Antibody Fv variants against ThiS

The target was the thiamine biosynthesis protein ThiS from Termititenax.

Target sequence: MKITLNGQPQEIADGLNIQSLIEQLNLTSQALVVEYNDTILQQEDWPKTVLSENDRLELIKFCGGG

Starting Fv, numbered sequentially along each chain: VH: EVQLVESGGGLVQPGGSLRLSCAASGFAFKRYLIHWVRQAPGKGLEWVASILALVNSPSYADSVKGRFTISADTSKNTAYLQMNSLRAEDTAVYYCAREKLREISFDGSYVSYGADYWGQGTLVTVSS VL: DIQMTQSPSSLSASVGDRVTITCRASQSISNDLAWYQQKPGKAPKLLIYSASSLESGVPSRFSGSRSGTDFTLTISSLQPEDFATYYCQQEYSYPLTFGQGTKVEIK

Here is the predicted structure of the unmutated complex.
């Protein structure tokens, strides 16, 4: 399926949730902000949020590192 | 036009308090990281605190932790630095600066942008 | 905490000289390093971000590079307006930390 990640089209596997996508990118929750269709998602909602076709996702860090 | 204007500096006795303001305009304030950076007379730059207003996430240098509080008011596009229990070593010019947030690419990579705009600073003098 | 060791503390150079300033991080910081220029009585100005990317409006005589934990700012041909103090800063982890600064003076 296709989504928009930080304004760029991306092809992803069907059935991913936000938590699974973050894990595939080798990201941790540290200094990570997730905006899903213009809504800031709390970390507890990441595994509950299944991505759909044409969803808009912004993954934002304000400090690097592990 | 991007602007950052610091205010609230002045002379204060040790143990006193002062509140600095950083009034922002010309950009989406709540979506930028706002930094306070200070410079003691004749010395180098020292990071003091940062906040991301989007998620109200403050961070502090160890030298000010417990004494200083950074906050943001998105309705006024203004960041604040509340400075309590001031010491002589807090004497410095205090700058506010903005930094773009890091957008993460699908491969997990990002750009670290640095602080691309700085105010002109406000002087805080802590003296007996 | 990540220490940024900047060298030299100062240098004297003539207009037209190639100038190199180094910053060493006490641990890996990826490319999360910025270079700033500061003139007396003025706020710092961003020159280089992400170790090697030139900020908009900064002359191309400025460049940055990385080798492991060693970072280098180079001014290929020093101009009169480049006499200033230069700082590196890591943005890899809090607390954010600056190098001690390098003052570039006219010979």

All structures and binding outcomes here were computed, and none was measured.

Variant 1. Heavy I104→V + light Y94→R raised predicted affinity over the starting design. In CDR-H3, the smaller valine lost contact with target K61 but kept the packing on L27 and L59 and the backbone hydrogen bonds to N6 and L59. In CDR-L3, arginine traded packing on target C63 for a backbone hydrogen bond with G64, while light Y92 gained one with G66. A better hold on the target's C-terminal tail may have helped. This variant became the incumbent.

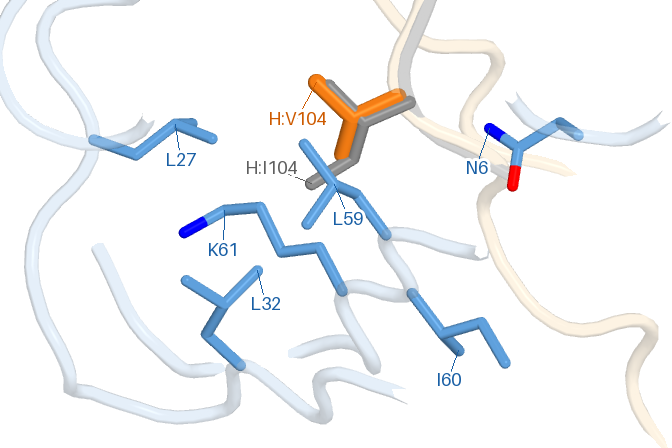
Heavy I104→V near target N6, L27, L59 and K61, with the old side chain gray, the new one orange and target residues blue. In every panel, a dashed line is a polar contact in that particular model; the text goes by what most predictions agree on, which may be fewer bonds.

Variant 2. With heavy G108→I + light Y92→Q, predicted affinity fell sharply. No reliable pose emerged, so the cause was uncertain. The glycine had only grazed target L25 and L27, and a branched residue might have distorted CDR-H3 there. The tyrosine had rested against target G66.

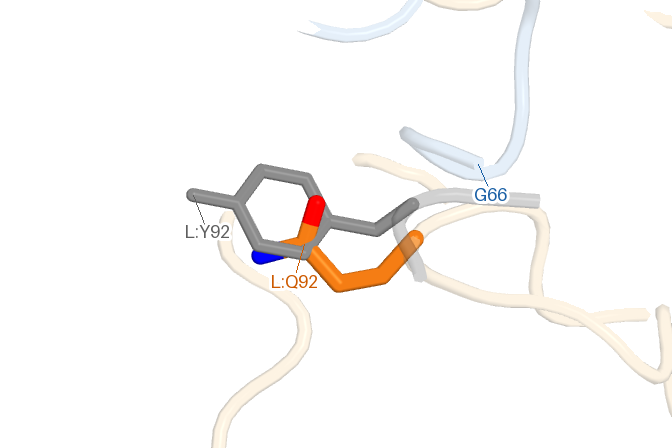
Light Y92→Q with target G66.

Variant 3. Heavy R31→G + heavy L33→P was predicted to diminish binding. Glycine removed the CDR-H1 salt bridges to target E35 and E58, and proline scarcely reached F62, which leucine had packed against. Heavy E103 also ended up near the like-charged target E58. Poorer charge pairing and lost aromatic contact could both have mattered.

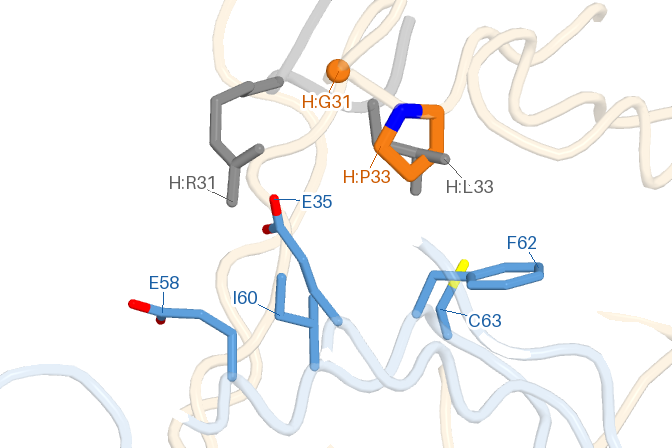
Heavy R31→G + heavy L33→P near target E35, E58 and F62.

Variant 4. Heavy L101→M + heavy F106→Y + light Y92→R was expected to enhance affinity. Methionine preserved the packing on target I60, and arginine kept the contacts with G66. The clearest change came at heavy 106, where tyrosine gave up target L5 and L25, stayed against Q10, I12 and L21, and added hydrogen bonds to Q24 and the A13 backbone. Its hydroxyl seemed to suit the polar rim of this hydrophobic patch. All three substitutions passed into the new incumbent.

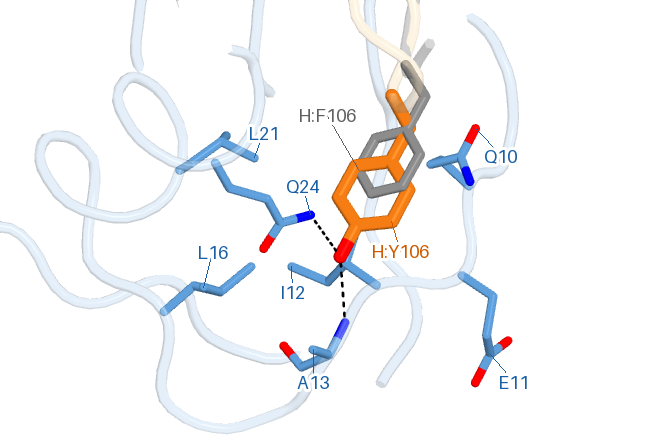
Heavy F106→Y among target Q10, I12, A13, L21 and Q24.

Variant 5. Predicted affinity rose with heavy E99→Q + heavy Y110→D + light R94→Y. Aspartate turned a packing contact with target K61 into a salt bridge, and the restored light Y94 lay against target F62 instead of bonding to G64. Heavy Q99 lost the glutamate's contact with target C63, while light R92 shifted from G66 to G64. The charge pair and aromatic packing were plausible contributors, though neither was tested alone. This variant took over as the incumbent.

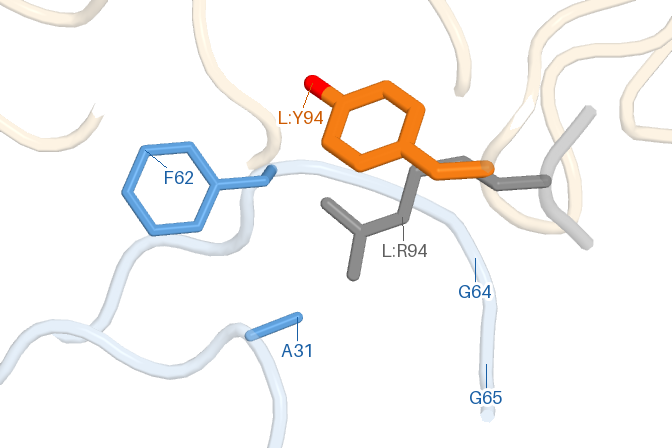
Light R94→Y near target F62, G64 and G65.

Variant 6. Heavy A28→N + heavy V55→I + light R92→Y left predicted affinity essentially unchanged. Heavy 28 made no lasting contact in either form. In CDR-H2, isoleucine added target F62 to the packing on V33 and I40. Tyrosine kept the backbone pairing with target G64 and G65 and extended it to G66, but lost a further hydrogen bond to G64. The incumbent stayed.

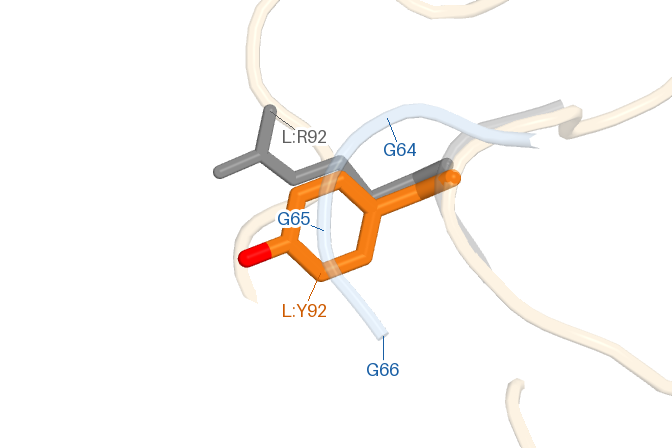
Light R92→Y beside target G64, G65 and G66.

Variant 7. Heavy R31→Y + heavy S57→I + heavy Y106→I ranked far lower than the incumbent. The salt bridge to target E35 became a neutral hydrogen bond, and heavy I57 made less contact with F62 than serine had. Heavy I106 packed only on target L5 and Q10, losing I12, L21 and both of tyrosine's hydrogen bonds, which suggested it was too short and nonpolar for the site.

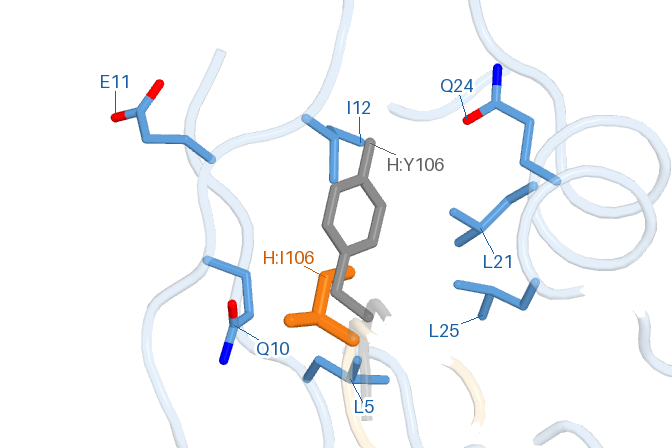
Heavy Y106→I near target L5, Q10, I12, L21 and Q24.

Variant 8. For light R92→Y + light L96→W, predicted affinity held level. Tyrosine again maintained the backbone bonds and packing with target G64 and G65, so these did not appear to need a positive charge. Tryptophan merely brushed target F62 and C63, and heavy R102 lost contact with G64. Neither substitution was kept.

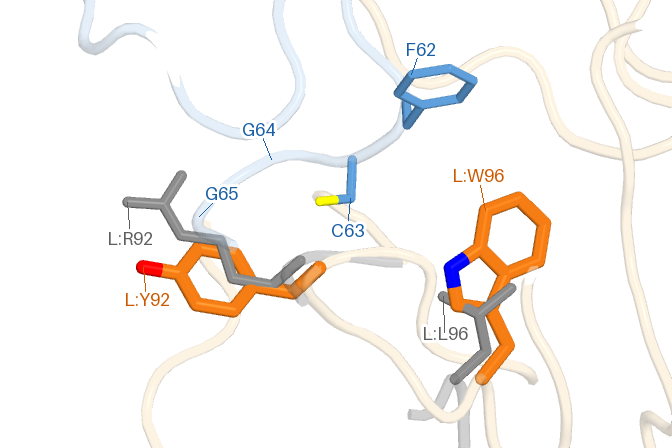
Light R92→Y + light L96→W beside target F62, C63, G64 and G65.

Variant 9. Heavy L54→H + heavy D110→P was expected to reduce affinity greatly. The complex could not be modelled with confidence, leaving only the old contacts as a guide. Histidine was a more polar partner than leucine for target I40, and proline could not supply the salt bridge to K61 and may have constrained CDR-H3.

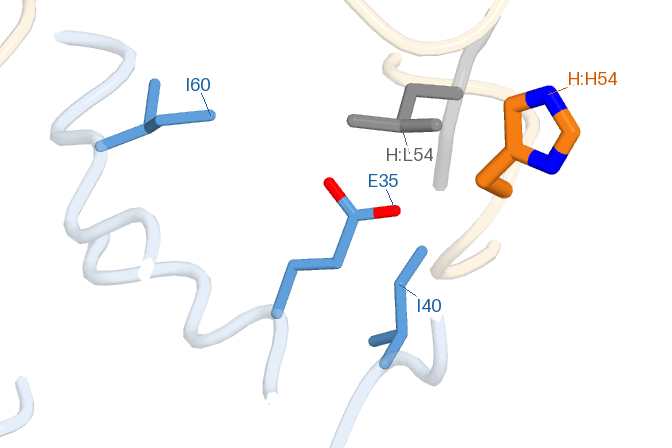
Heavy L54→H near target E35, I40 and I60.

Variant 10. Predicted affinity fell steeply with heavy V55→I + heavy Y106→F + light R92→Y. Phenylalanine packed on target L5, Q10 and I12, but lost L21 and the hydrogen bonds to A13 and Q24. The other two substitutions had appeared together in variant 6 at no net cost, so the missing hydroxyl was the likeliest cause.

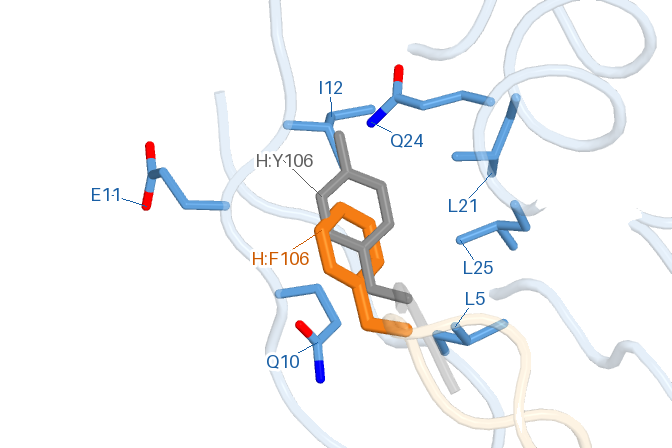
Heavy Y106→F among target L5, Q10, I12, L21 and Q24.

Variant 11. Heavy L33→Y + light R92→N was predicted to diminish binding markedly. Heavy Y33 stayed on target F62 and added a hydrogen bond to the K61 backbone, yet heavy M101 lost its packing on both residues, perhaps crowded out by the ring. The short asparagine retained just one backbone bond with target G64 and no longer lay against the tail. A regained salt bridge from heavy R31 to target E58 did not compensate.

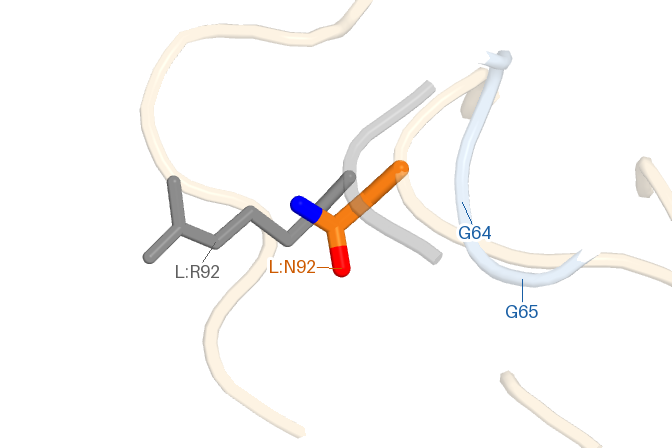
Light R92→N beside target G64 and G65.

Variant 12. Heavy R31→N + heavy L52→Y + heavy S57→N ranked lower. The two CDR-H2 positions still packed on target F62, and the tyrosine also reached I60. However, heavy N31 lost the salt bridge to target E35, heavy L54 left I40, and heavy M101 left K61. These losses apparently outweighed the added contact.

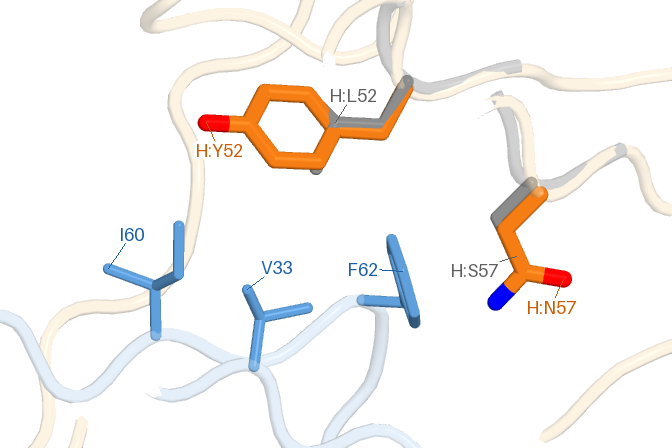
Heavy L52→Y + heavy S57→N near target V33, I60 and F62.

Variant 13. Heavy S105→D + light S93→I + light Y94→S was expected to reduce affinity. The first two positions made only glancing contacts before and after. Serine at light 94 could not replace the ring against target F62, and heavy M101 and R102 lost some packing along K61, F62 and G64. A looser fit around the base of the tail was a likely explanation.

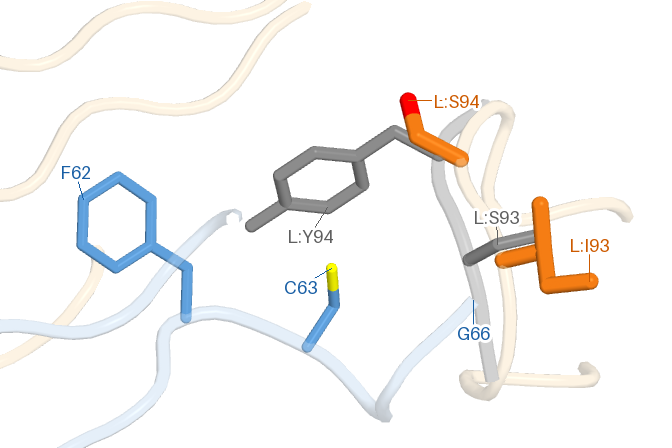
Light Y94→S + light S93→I near target F62, C63 and G66.

Variant 14. With heavy L54→Y + heavy D110→Q + light R92→L, predicted affinity fell a long way. Tyrosine did not maintain leucine's contact with target I40, and neutral glutamine hardly touched K61, where aspartate had formed a salt bridge. Light L92 held target G64 but released G65. With three sites disturbed, the loss could not be assigned to one.

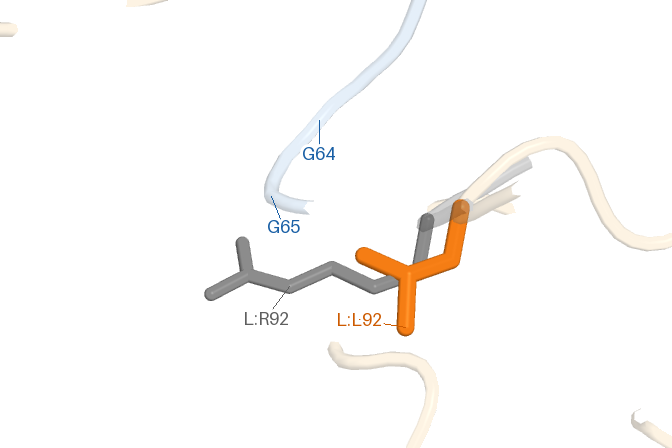
Light R92→L beside target G64 and G65.

Variant 15. Heavy L54→F + heavy R102→L + heavy Y106→V ranked much lower. No dependable pose was obtained. Arginine had bonded backbone to backbone with target K61 and packed along K61, C63 and G64, a stretch leucine might not span. Valine lacked tyrosine's ring and hydroxyl, and phenylalanine may have been too bulky beside target I40.

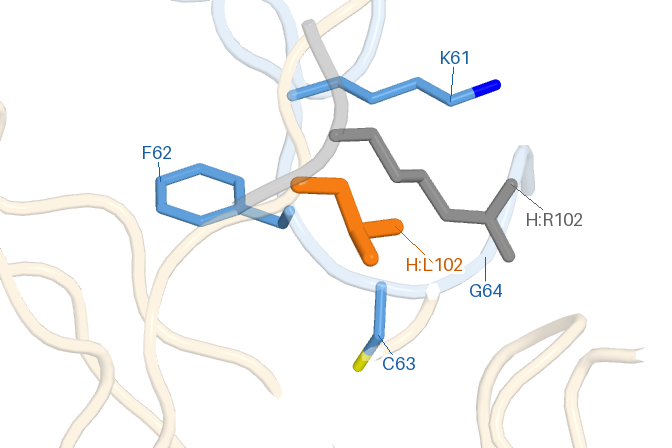
Heavy R102→L near target K61, F62, C63 and G64.

Variant 16. A large fall in predicted affinity followed heavy R31→S + light D32→E. The binding pose was uncertain. Serine could not form the salt bridge to target E35, while light D32 in CDR-L1 had only skimmed G64. The old contacts did not explain why this loss exceeded those of variants 3 and 12, which also removed the arginine.

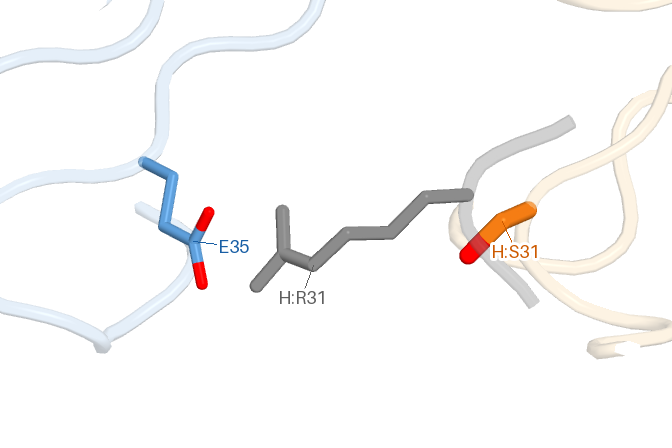
Heavy R31→S with target E35.

Variant 17. Heavy L54→Q + heavy R102→N + heavy Y106→S was predicted to diminish binding severely. Again the model gave no trustworthy pose. A polar residue replaced the leucine against target I40, and much shorter side chains replaced those along K61 to G64 and against I12 and L21, probably removing too much packing.

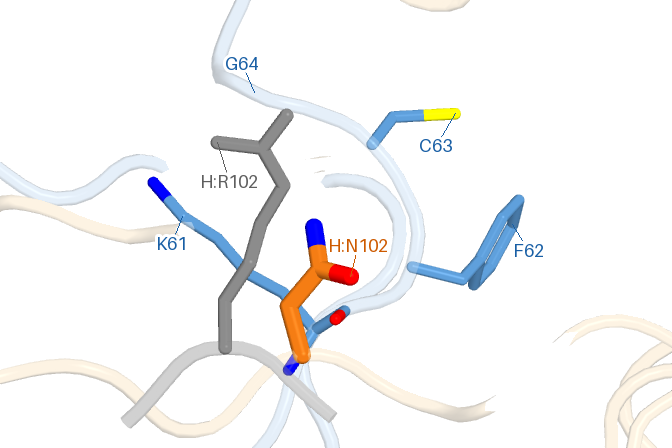
Heavy R102→N near target K61, F62, C63 and G64.

Variant 5 remained the best design, ranking far higher than the start with a confidently predicted interface. It carried heavy E99→Q + L101→M + I104→V + F106→Y + Y110→D and light Y92→R, with light 94 back to tyrosine.

Final sequence: VH: EVQLVESGGGLVQPGGSLRLSCAASGFAFKRYLIHWVRQAPGKGLEWVASILALVNSPSYADSVKGRFTISADTSKNTAYLQMNSLRAEDTAVYYCARQKMREVSYDGSDVSYGADYWGQGTLVTVSS VL: DIQMTQSPSSLSASVGDRVTITCRASQSISNDLAWYQQKPGKAPKLLIYSASSLESGVPSRFSGSRSGTDFTLTISSLQPEDFATYYCQQERSYPLTFGQGTKVEIK

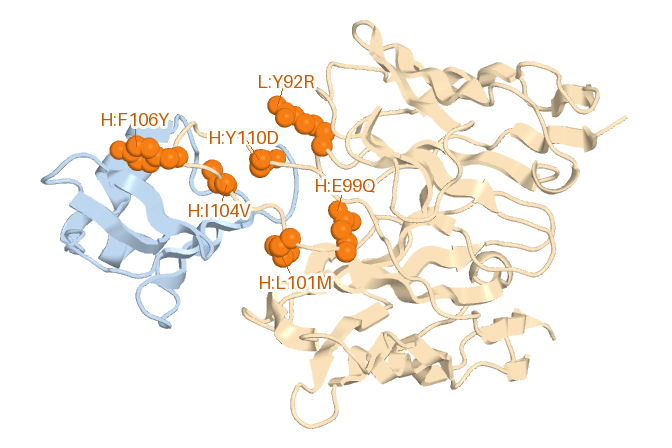
The final complex, with the target pale blue, the binder pale orange and side chains that differ from the start as orange spheres.

The predictions favored a CDR-H3 that paired its backbone with target L59 and K61 through heavy V104 and R102, with heavy M101 lying over I60 to F62. The best-supported side-chain preference was tyrosine at heavy 106, packing on target I12 and L21 while hydrogen bonding to A13 and Q24. Two charge pairs were also favored: heavy R31 with target E35, and heavy D110 with target K61.

Target F62 was best surrounded by heavy L33, L52 and S57 and the ring of light Y94, while target V33 and I40 suited aliphatic side chains at heavy 54 and 55. The glycine tail took backbone hydrogen bonds from CDR-L3, with a large residue, arginine or tyrosine, at light 92.

The predictions argued against removing either salt bridge, losing the hydroxyl at heavy 106, putting aromatic or polar residues at heavy 54, and shortening heavy 102 or light 92 or 94. Because every variant combined substitutions, these preferences for individual positions remained inferences.